How can a small protein cover exposed hydrophobic side chains while also satisfying the charges and backbone groups between them? That is the problem posed by this site on eukaryotic 60S ribosomal protein L27, where aromatic and aliphatic residues lie among lysines, arginines and aspartates on a surface made mostly of strands and loops.

The target sequence is: MKFLKTGKVVLLLGGRYAGKKAVIIKPHDDGTEGRAYGHALVCGLSKEPRKVTKRLGVKKLAKRSSLKAFVKVVNYQHLMPTRYSLTEVNLKSLVTPELLQNKDAKIAFRKEAKKLLEAKFKTGGNKWFFSKLRF

The starting design, an 88-residue minibinder, is: DLRRLQRELDRLLERLPKKDRREVRRLMRNGFRILMRTRNPELREVVLEGMEDIIDDAEEILEEDGEPPSAARALRRLFRRVKRVVRS

Predicted starting complex, target first:
Amino acid sequence: MKFLKTGKVVLLLGGRYAGKKAVIIKPHDDGTEGRAYGHALVCGLSKEPRKVTKRLGVKKLAKRSSLKAFVKVVNYQHLMPTRYSLTEVNLKSLVTPELLQNKDAKIAFRKEAKKLLEAKFKTGGNKWFFSKLRF
Amino acid sequence: DLRRLQRELDRLLERLPKKDRREVRRLMRNGFRILMRTRNPELREVVLEGMEDIIDDAEEILEEDGEPPSAARALRRLFRRVKRVVRS
């Protein structure tokens, strides 16, 4: 499905991260072994960064640019695609076979994803993805 | 009203090939669910734009599957009505 491909920004509708934004890393339209339903590996923001300006000093810029990322497998029933995409951040390269199998792999993924996403935020691009969503 | 439009749209989406039908209909239902729950105009517009991407893809699928052009036009007309109701 063209609207559920890698890099598509989605809204989460259920679970711990209901109301949060995420980007699709790997879609599985026909399911996989153990998950017969359509689902996707997503990376999203559990805590959004604050607004920044070019006048900020280095210390304030770093503090306000701070965000928290999450990684999760989400059933298609619990997401809503948007028109936005985040393709400039190579999150797929961070995926390992162990990612969903142990806690340390998830922690390592989140740390690296945080670095990449903060760097993208500081460029000023993809502003909607980094904004707080109000329902 | 949005519930009536949702049911009409869902019926039109049944013309999709079986392989696409279930997930397209589910995602459109998710869009309507959000539209019925929020008053935030920015969020409603983002959701409408996401739903429109799904409609664009559905129109293309119907054309490629050999459905009459009237099927794709009916989808588009109905979605325009959804947009008008949401934006009113």

The binder meets the target with helix 2, helix 3 and the loop between them. Each candidate is made from the incumbent, the best design so far, and compared with it. All structures and changes in binding described here are predictions, not measurements.

What does E23L do in helix 2 of the binder?

It is expected to enhance affinity greatly, and the candidate becomes the incumbent. Leucine lies against target M1 and Y76, just as glutamate did, while binder D20 gains contact with target M1 and binder L27 loses target L4. Since position 23 keeps its partners, the likely benefit is the removal of a carboxylate from largely nonpolar surroundings.

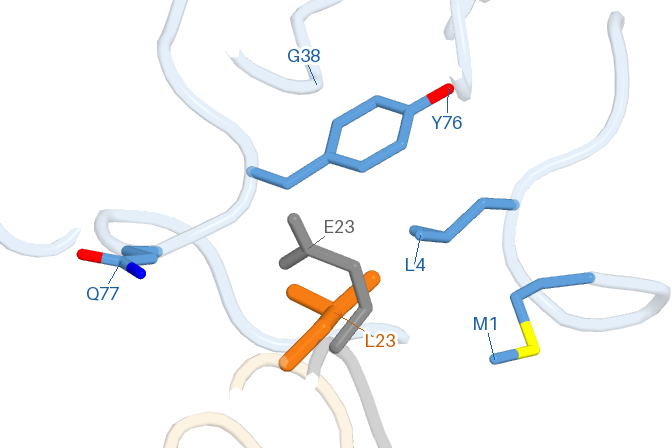
E23L is shown near target M1, L4, Y76 and Q77, with the old side chain gray, the new one orange and target residues blue. Each close-up shows one of several predicted models, with close polar atoms joined by dashes; the discussion ignores those that don't recur across predictions.

How does I54D fare in helix 3?

The candidate is predicted to bind far more weakly. The isoleucine rests on target F3 and P81, whereas with aspartate the binder cannot be placed reliably. There are no new contacts to interpret, but burying a charge against these nonpolar rings is probably costly.

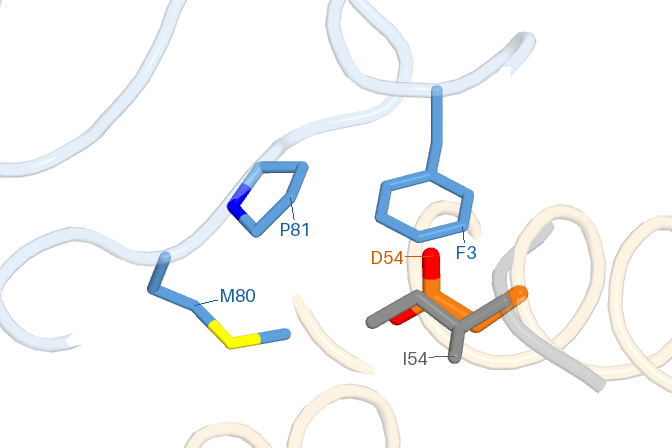
I54D is laid onto the earlier design's pose, beside target F3, M80 and P81.

What follows from V46L, also in helix 3?

Predicted affinity is much lower. Leucine keeps the valine's contacts with target T82, Y84 and W128 and adds target L11 and L133, but binder N30 loses its hydrogen bond to the backbone of target L79. The larger side chain may shift the binder enough to spoil the fit elsewhere, so touching more residues need not help.

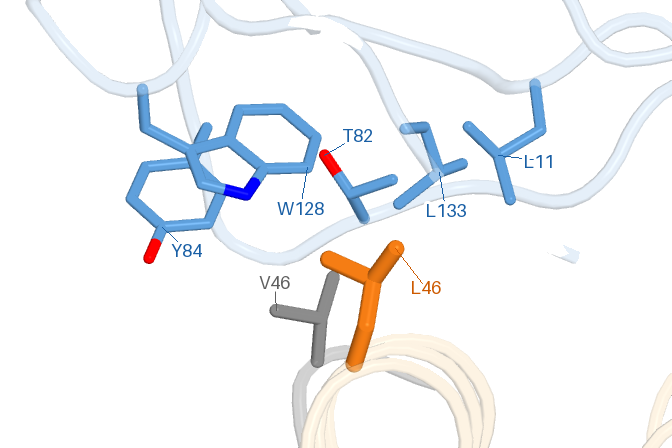
V46L is shown among target L11, T82, Y84, W128 and L133.

Does D53A make a difference?

Predicted affinity is essentially unchanged, and the incumbent stays. This helix 3 aspartate forms a salt bridge with target K8, while alanine only grazes target F3. Binder R26 gains a hydrogen bond to target Q77, which may compensate, or the bridge may simply be worth little, as is common where water competes for the charges.

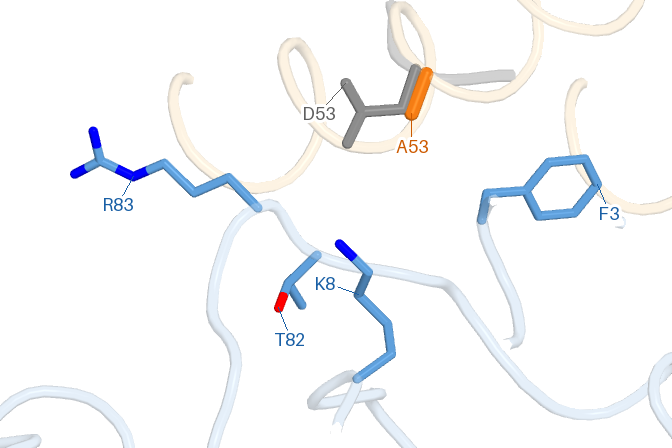
D53A is shown with target F3, K8, T82 and R83.

What happens with R26A+N30H+N40P+I54T?

This is a much poorer predicted binder. In helix 2, A26 gives up target Q77, and H30 keeps the backbone hydrogen bond to target Q77 but loses the one to L79. In the loop, proline cannot donate the hydrogen bond that N40 made to the backbone of target R134. T54 retains target F3 but not P81. Any of these losses could matter, and none is isolated.

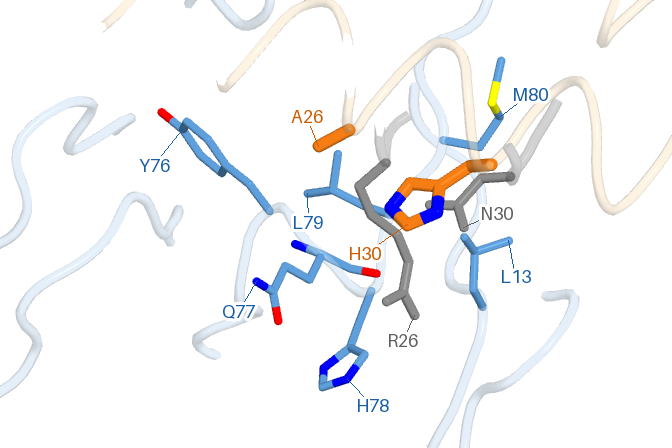
N30H and R26A are shown with target L13 and the stretch from Y76 to M80.

And with D20I+R26E+T38W+G50E?

The combination is expected to reduce affinity sharply. I20 still meets target M1, E26 only brushes target Y76 and Q77, and W38 in the loop adds target L13 and G19 to its contact with F135. In helix 3, E50 presses on target M80, P81 and T82, which glycine hardly reached, and takes over the salt bridge to target K8 from binder D53. Binder M51 and I54 lose target M80 and P81, respectively. Crowding at position 50 is plausible, though the other replacements may share the blame.

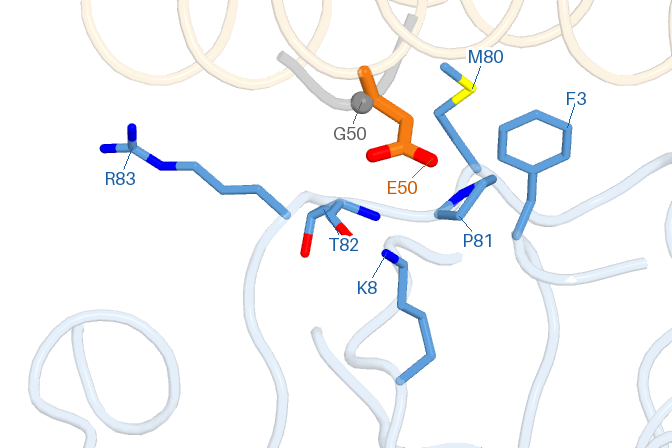
G50E is shown beside target K8, M80, P81 and T82.

What is the effect of E42F, early in helix 3?

Predicted affinity is lower. Phenylalanine settles against target W128, with which glutamate had only a glancing contact. Pairing aromatic rings would ordinarily seem favorable, so the contacts do not explain this result.

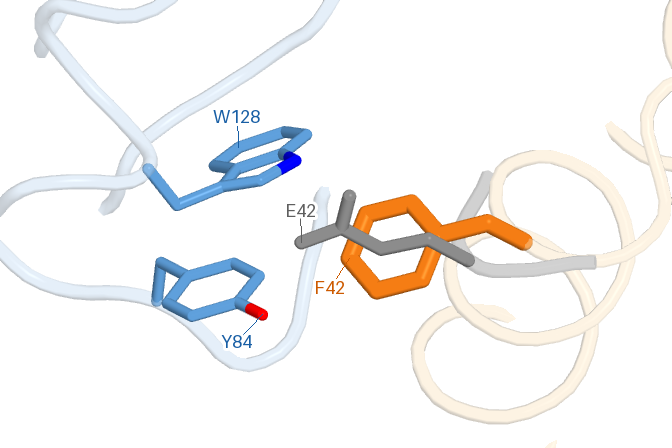
E42F is shown near target Y84 and W128.

How does M51L compare with the incumbent?

It is predicted to bind about as tightly and is not kept. Both side chains reach from helix 3 to target M80, suggesting that either hydrophobic shape serves.

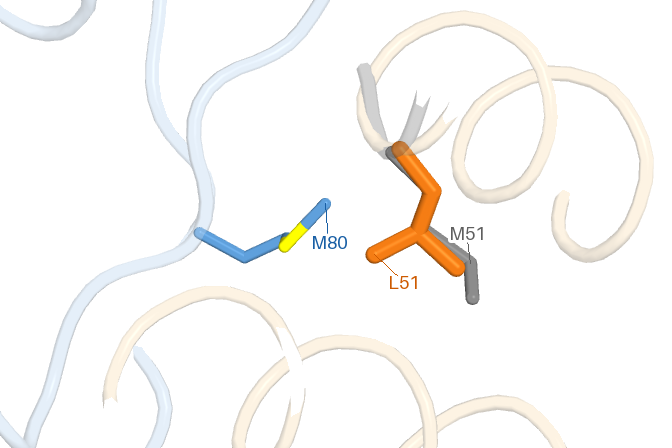
M51L is shown next to target M80.

What comes of R26I in helix 2?

The candidate is predicted to bind more tightly and becomes the incumbent, with E23L retained. Arginine lay against target Q77, and isoleucine covers Y76 as well. Binder L23 gains target D29, binder L27 regains target L4, and binder N30 adds a hydrogen bond to the backbone of target Y76. Helix 3 gives up the D53 bridge to target K8 and the I54 contact with target P81. A compact nonpolar residue apparently seats helix 2 better beside the tyrosine than a long charged one.

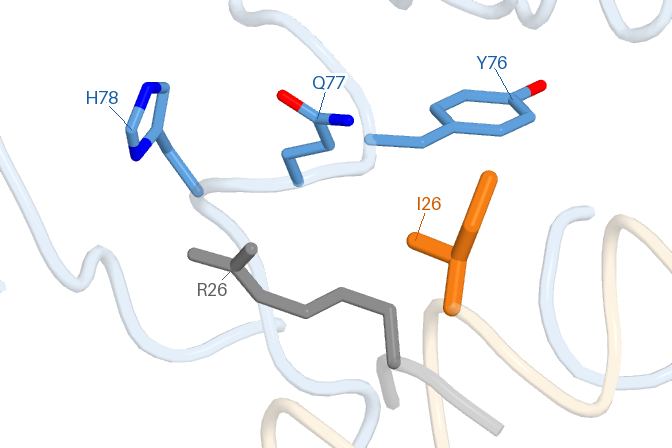
R26I is shown with target Y76, Q77 and H78.

What if that side chain is shortened by I26V?

Predicted affinity holds steady, and I26 stays. Valine contacts the same target residues, Y76 and Q77, while binder L23 trades target D29 for F3. The extra carbon of isoleucine seems dispensable.

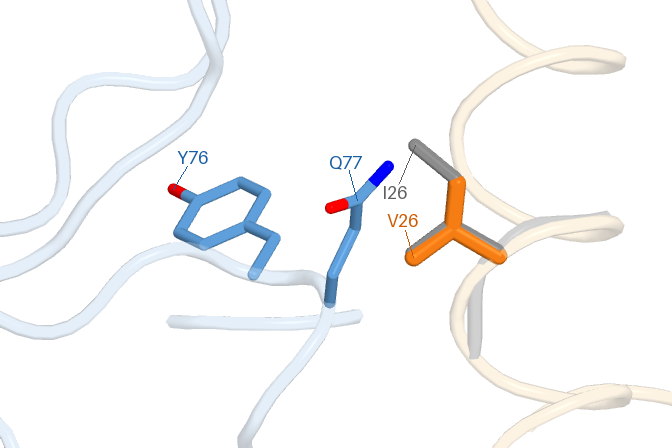
I26V is shown against target Y76 and Q77.

Where does L23R+N40Y+L43N+G50S lead?

It gives a poorer predicted binder. R23 leaves target D29 and Y76 for M1, and binder I26 loses target Y76 and Q77. Y40 lies on target R134 and F135, and the hydrogen bond to the R134 backbone passes to binder N43, which lacks the leucine's contact with target F135. S50 bonds to the backbone of target P81. Lost nonpolar packing may outweigh the new polar contacts, but no single replacement can be blamed.

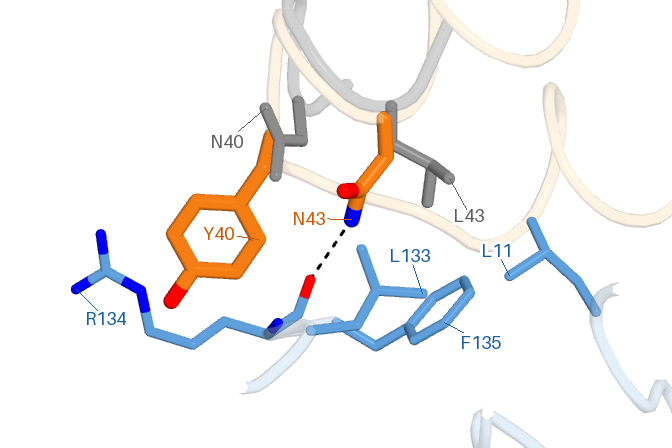
L43N and N40Y are shown with target L11, L133, R134 and F135.

How does K19H+L27I+L43I+I54N turn out?

It is predicted to bind much more weakly. In helix 2, H19 exchanges a salt bridge with target D30 for a hydrogen bond, and I27 loses target F3 while gaining M80. In helix 3, I43 loses target L133, and N54 sets a polar amide against target F3. That mismatch would agree with I54D, although its share here is unknown.

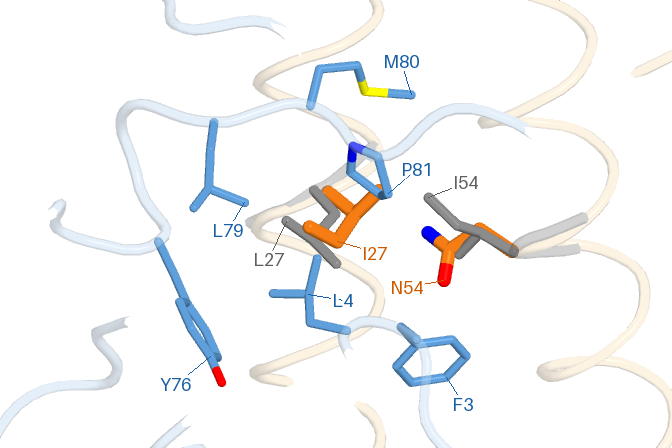
L27I and I54N are shown around target F3, L4, M80 and P81.

What about I34E+V46I+G50Q+D53E?

Predicted affinity is far lower. E34 in helix 2 keeps target L13 but loses M80 and F135, both suited to a nonpolar partner. I46 moves from target T82 and W128 to L133, and Q50 meets target T82. E53 leans on target R83, against which binder E49 no longer packs. Disrupted hydrophobic contacts and added bulk at position 50 are both possible causes.

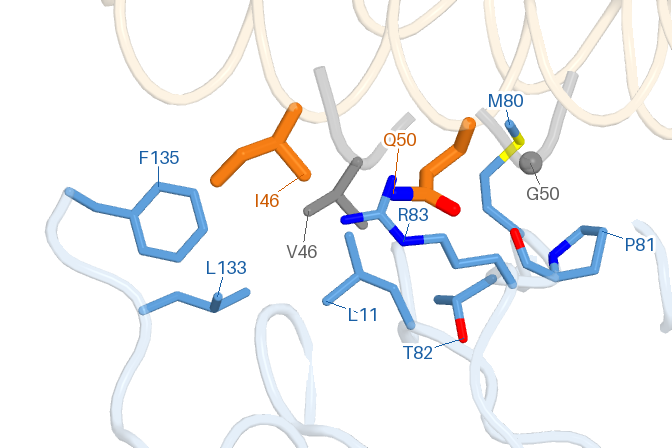
G50Q and V46I are shown with target M80, P81, T82, R83 and L133.

What does L27A+I34L+T38Y+I54V bring?

It is expected to enhance affinity, and all four replacements pass into the new incumbent. A27 keeps target F3 and P81 while releasing L4, and V54 stays on target F3. L34 preserves contact with target L13, M80 and F135, and Y38 rests against that same F135, which threonine only skimmed. Elsewhere, binder V24 reaches target F3, binder E42 reaches target L133, and the bridge from binder D53 to target K8 returns. Smaller nonpolar residues around F3 and a ring beside F135 may allow a closer fit, but the credit belongs to the set.

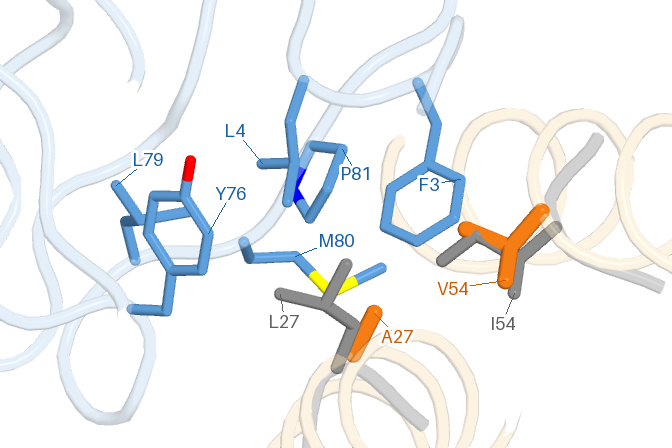
L27A and I54V are shown near target F3, L4, L79 and P81.

How does this design respond to D53L?

It is an equally good predicted binder, so D53 remains. Leucine keeps the contact with target R83 and forfeits the salt bridge to target K8. As with D53A, the bridge appears to contribute little overall.

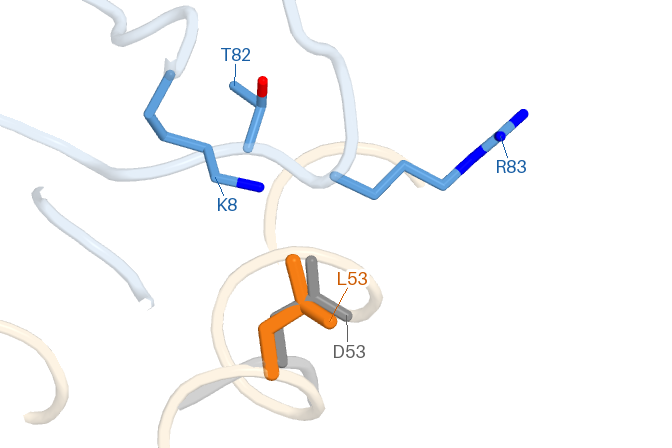
D53L is shown beside target K8, T82 and R83.

Does D20E in helix 2 change anything?

No real change in affinity is expected, and the incumbent stands. Both acids touch target M1, so the longer side chain preserves both the charge and the partner.

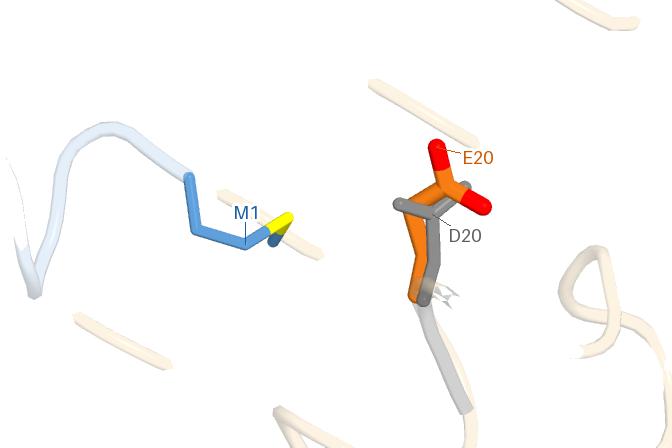
D20E is shown with target M1.

What does reversing a charge with E42R do?

Predicted affinity is about the same, and E42 is kept. Glutamate touched target L133, while arginine finds no lasting partner. That contact seems unimportant, although E42F shows that the position does not accept everything.

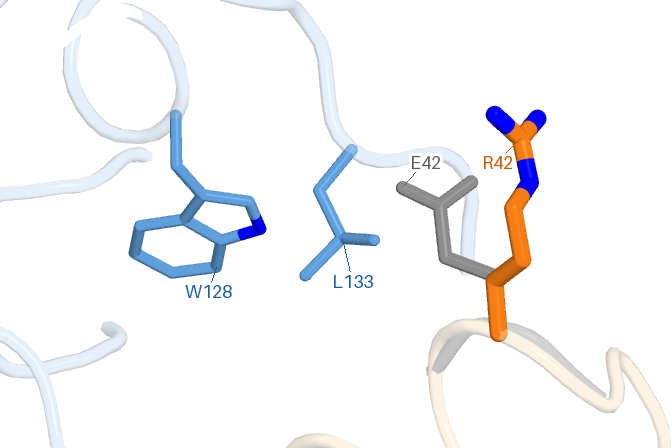
E42R is shown near target W128 and L133.

What is the result of L23A?

The candidate is predicted to bind about as well, and L23 stays. Alanine retains target Y76 but loses M1 and D29. This supports the inference that E23L helps mainly by removing glutamate, with leucine's bulk mattering little, though the surrounding design has since changed.

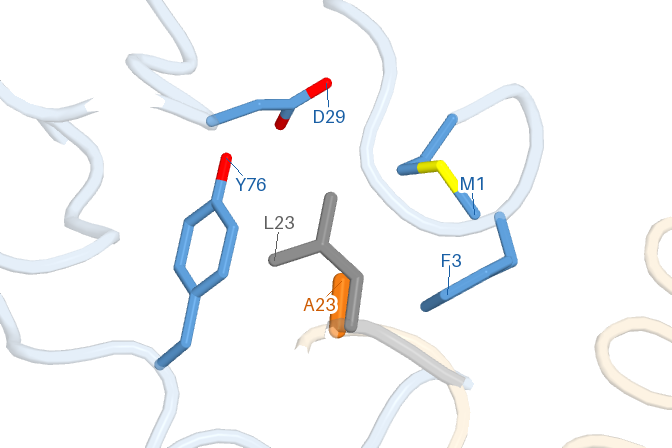
L23A is shown among target M1, F3, D29 and Y76.

How does Y38F fare in the loop?

Predicted affinity is level with the incumbent's, and Y38 is retained. Either ring lies against target F135, so the hydroxyl appears unnecessary.

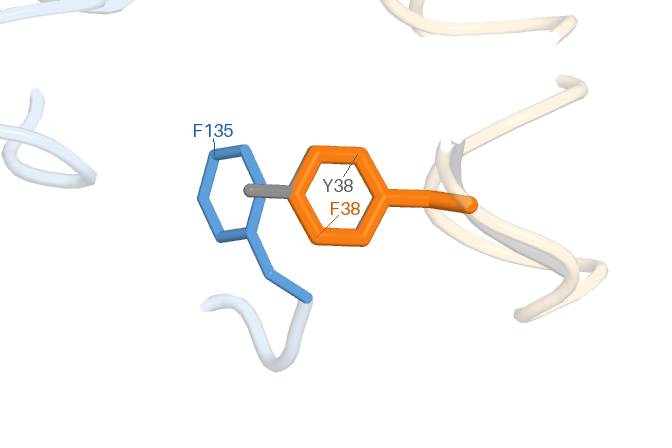
Y38F is shown beside target F135.

Which design is best overall?

It carries E23L+R26I+L27A+I34L+T38Y+I54V. Its interface is modelled with confidence, and it is predicted to bind far more tightly than the starting design.

Its sequence is: DLRRLQRELDRLLERLPKKDRRLVRIAMRNGFRLLMRYRNPELREVVLEGMEDVIDDAEEILEEDGEPPSAARALRRLFRRVKRVVRS

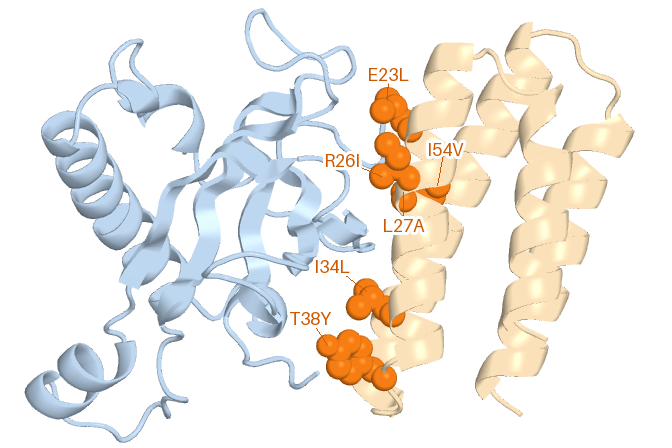
The whole final complex is shown with the target pale blue, the binder pale orange and the side chains that differ from the start as orange spheres.

What does this target want from a binder?

The predictions favor modest nonpolar side chains along helix 2: leucine or alanine at binder position 23 and isoleucine or valine at 26, both against target Y76. Target F3 is covered by binder V24, A27 and V54, and target F135 by binder L34, L43 and a tyrosine or phenylalanine at 38, though the evidence for most of these comes from combined replacements or contacts alone. Valine suits position 46, against target T82 and W128. Binder N30 and N40 supply hydrogen bonds to the target backbone, and neither is tested alone. Positions 20, 51 and 53 tolerate the single replacements tried.

The predictions argue against glutamate at 23, aspartate at 54, leucine at 46 and phenylalanine at 42. Less directly, they discourage other polar residues at 54, polar residues at 34 and 43, and replacing the glycine at 50.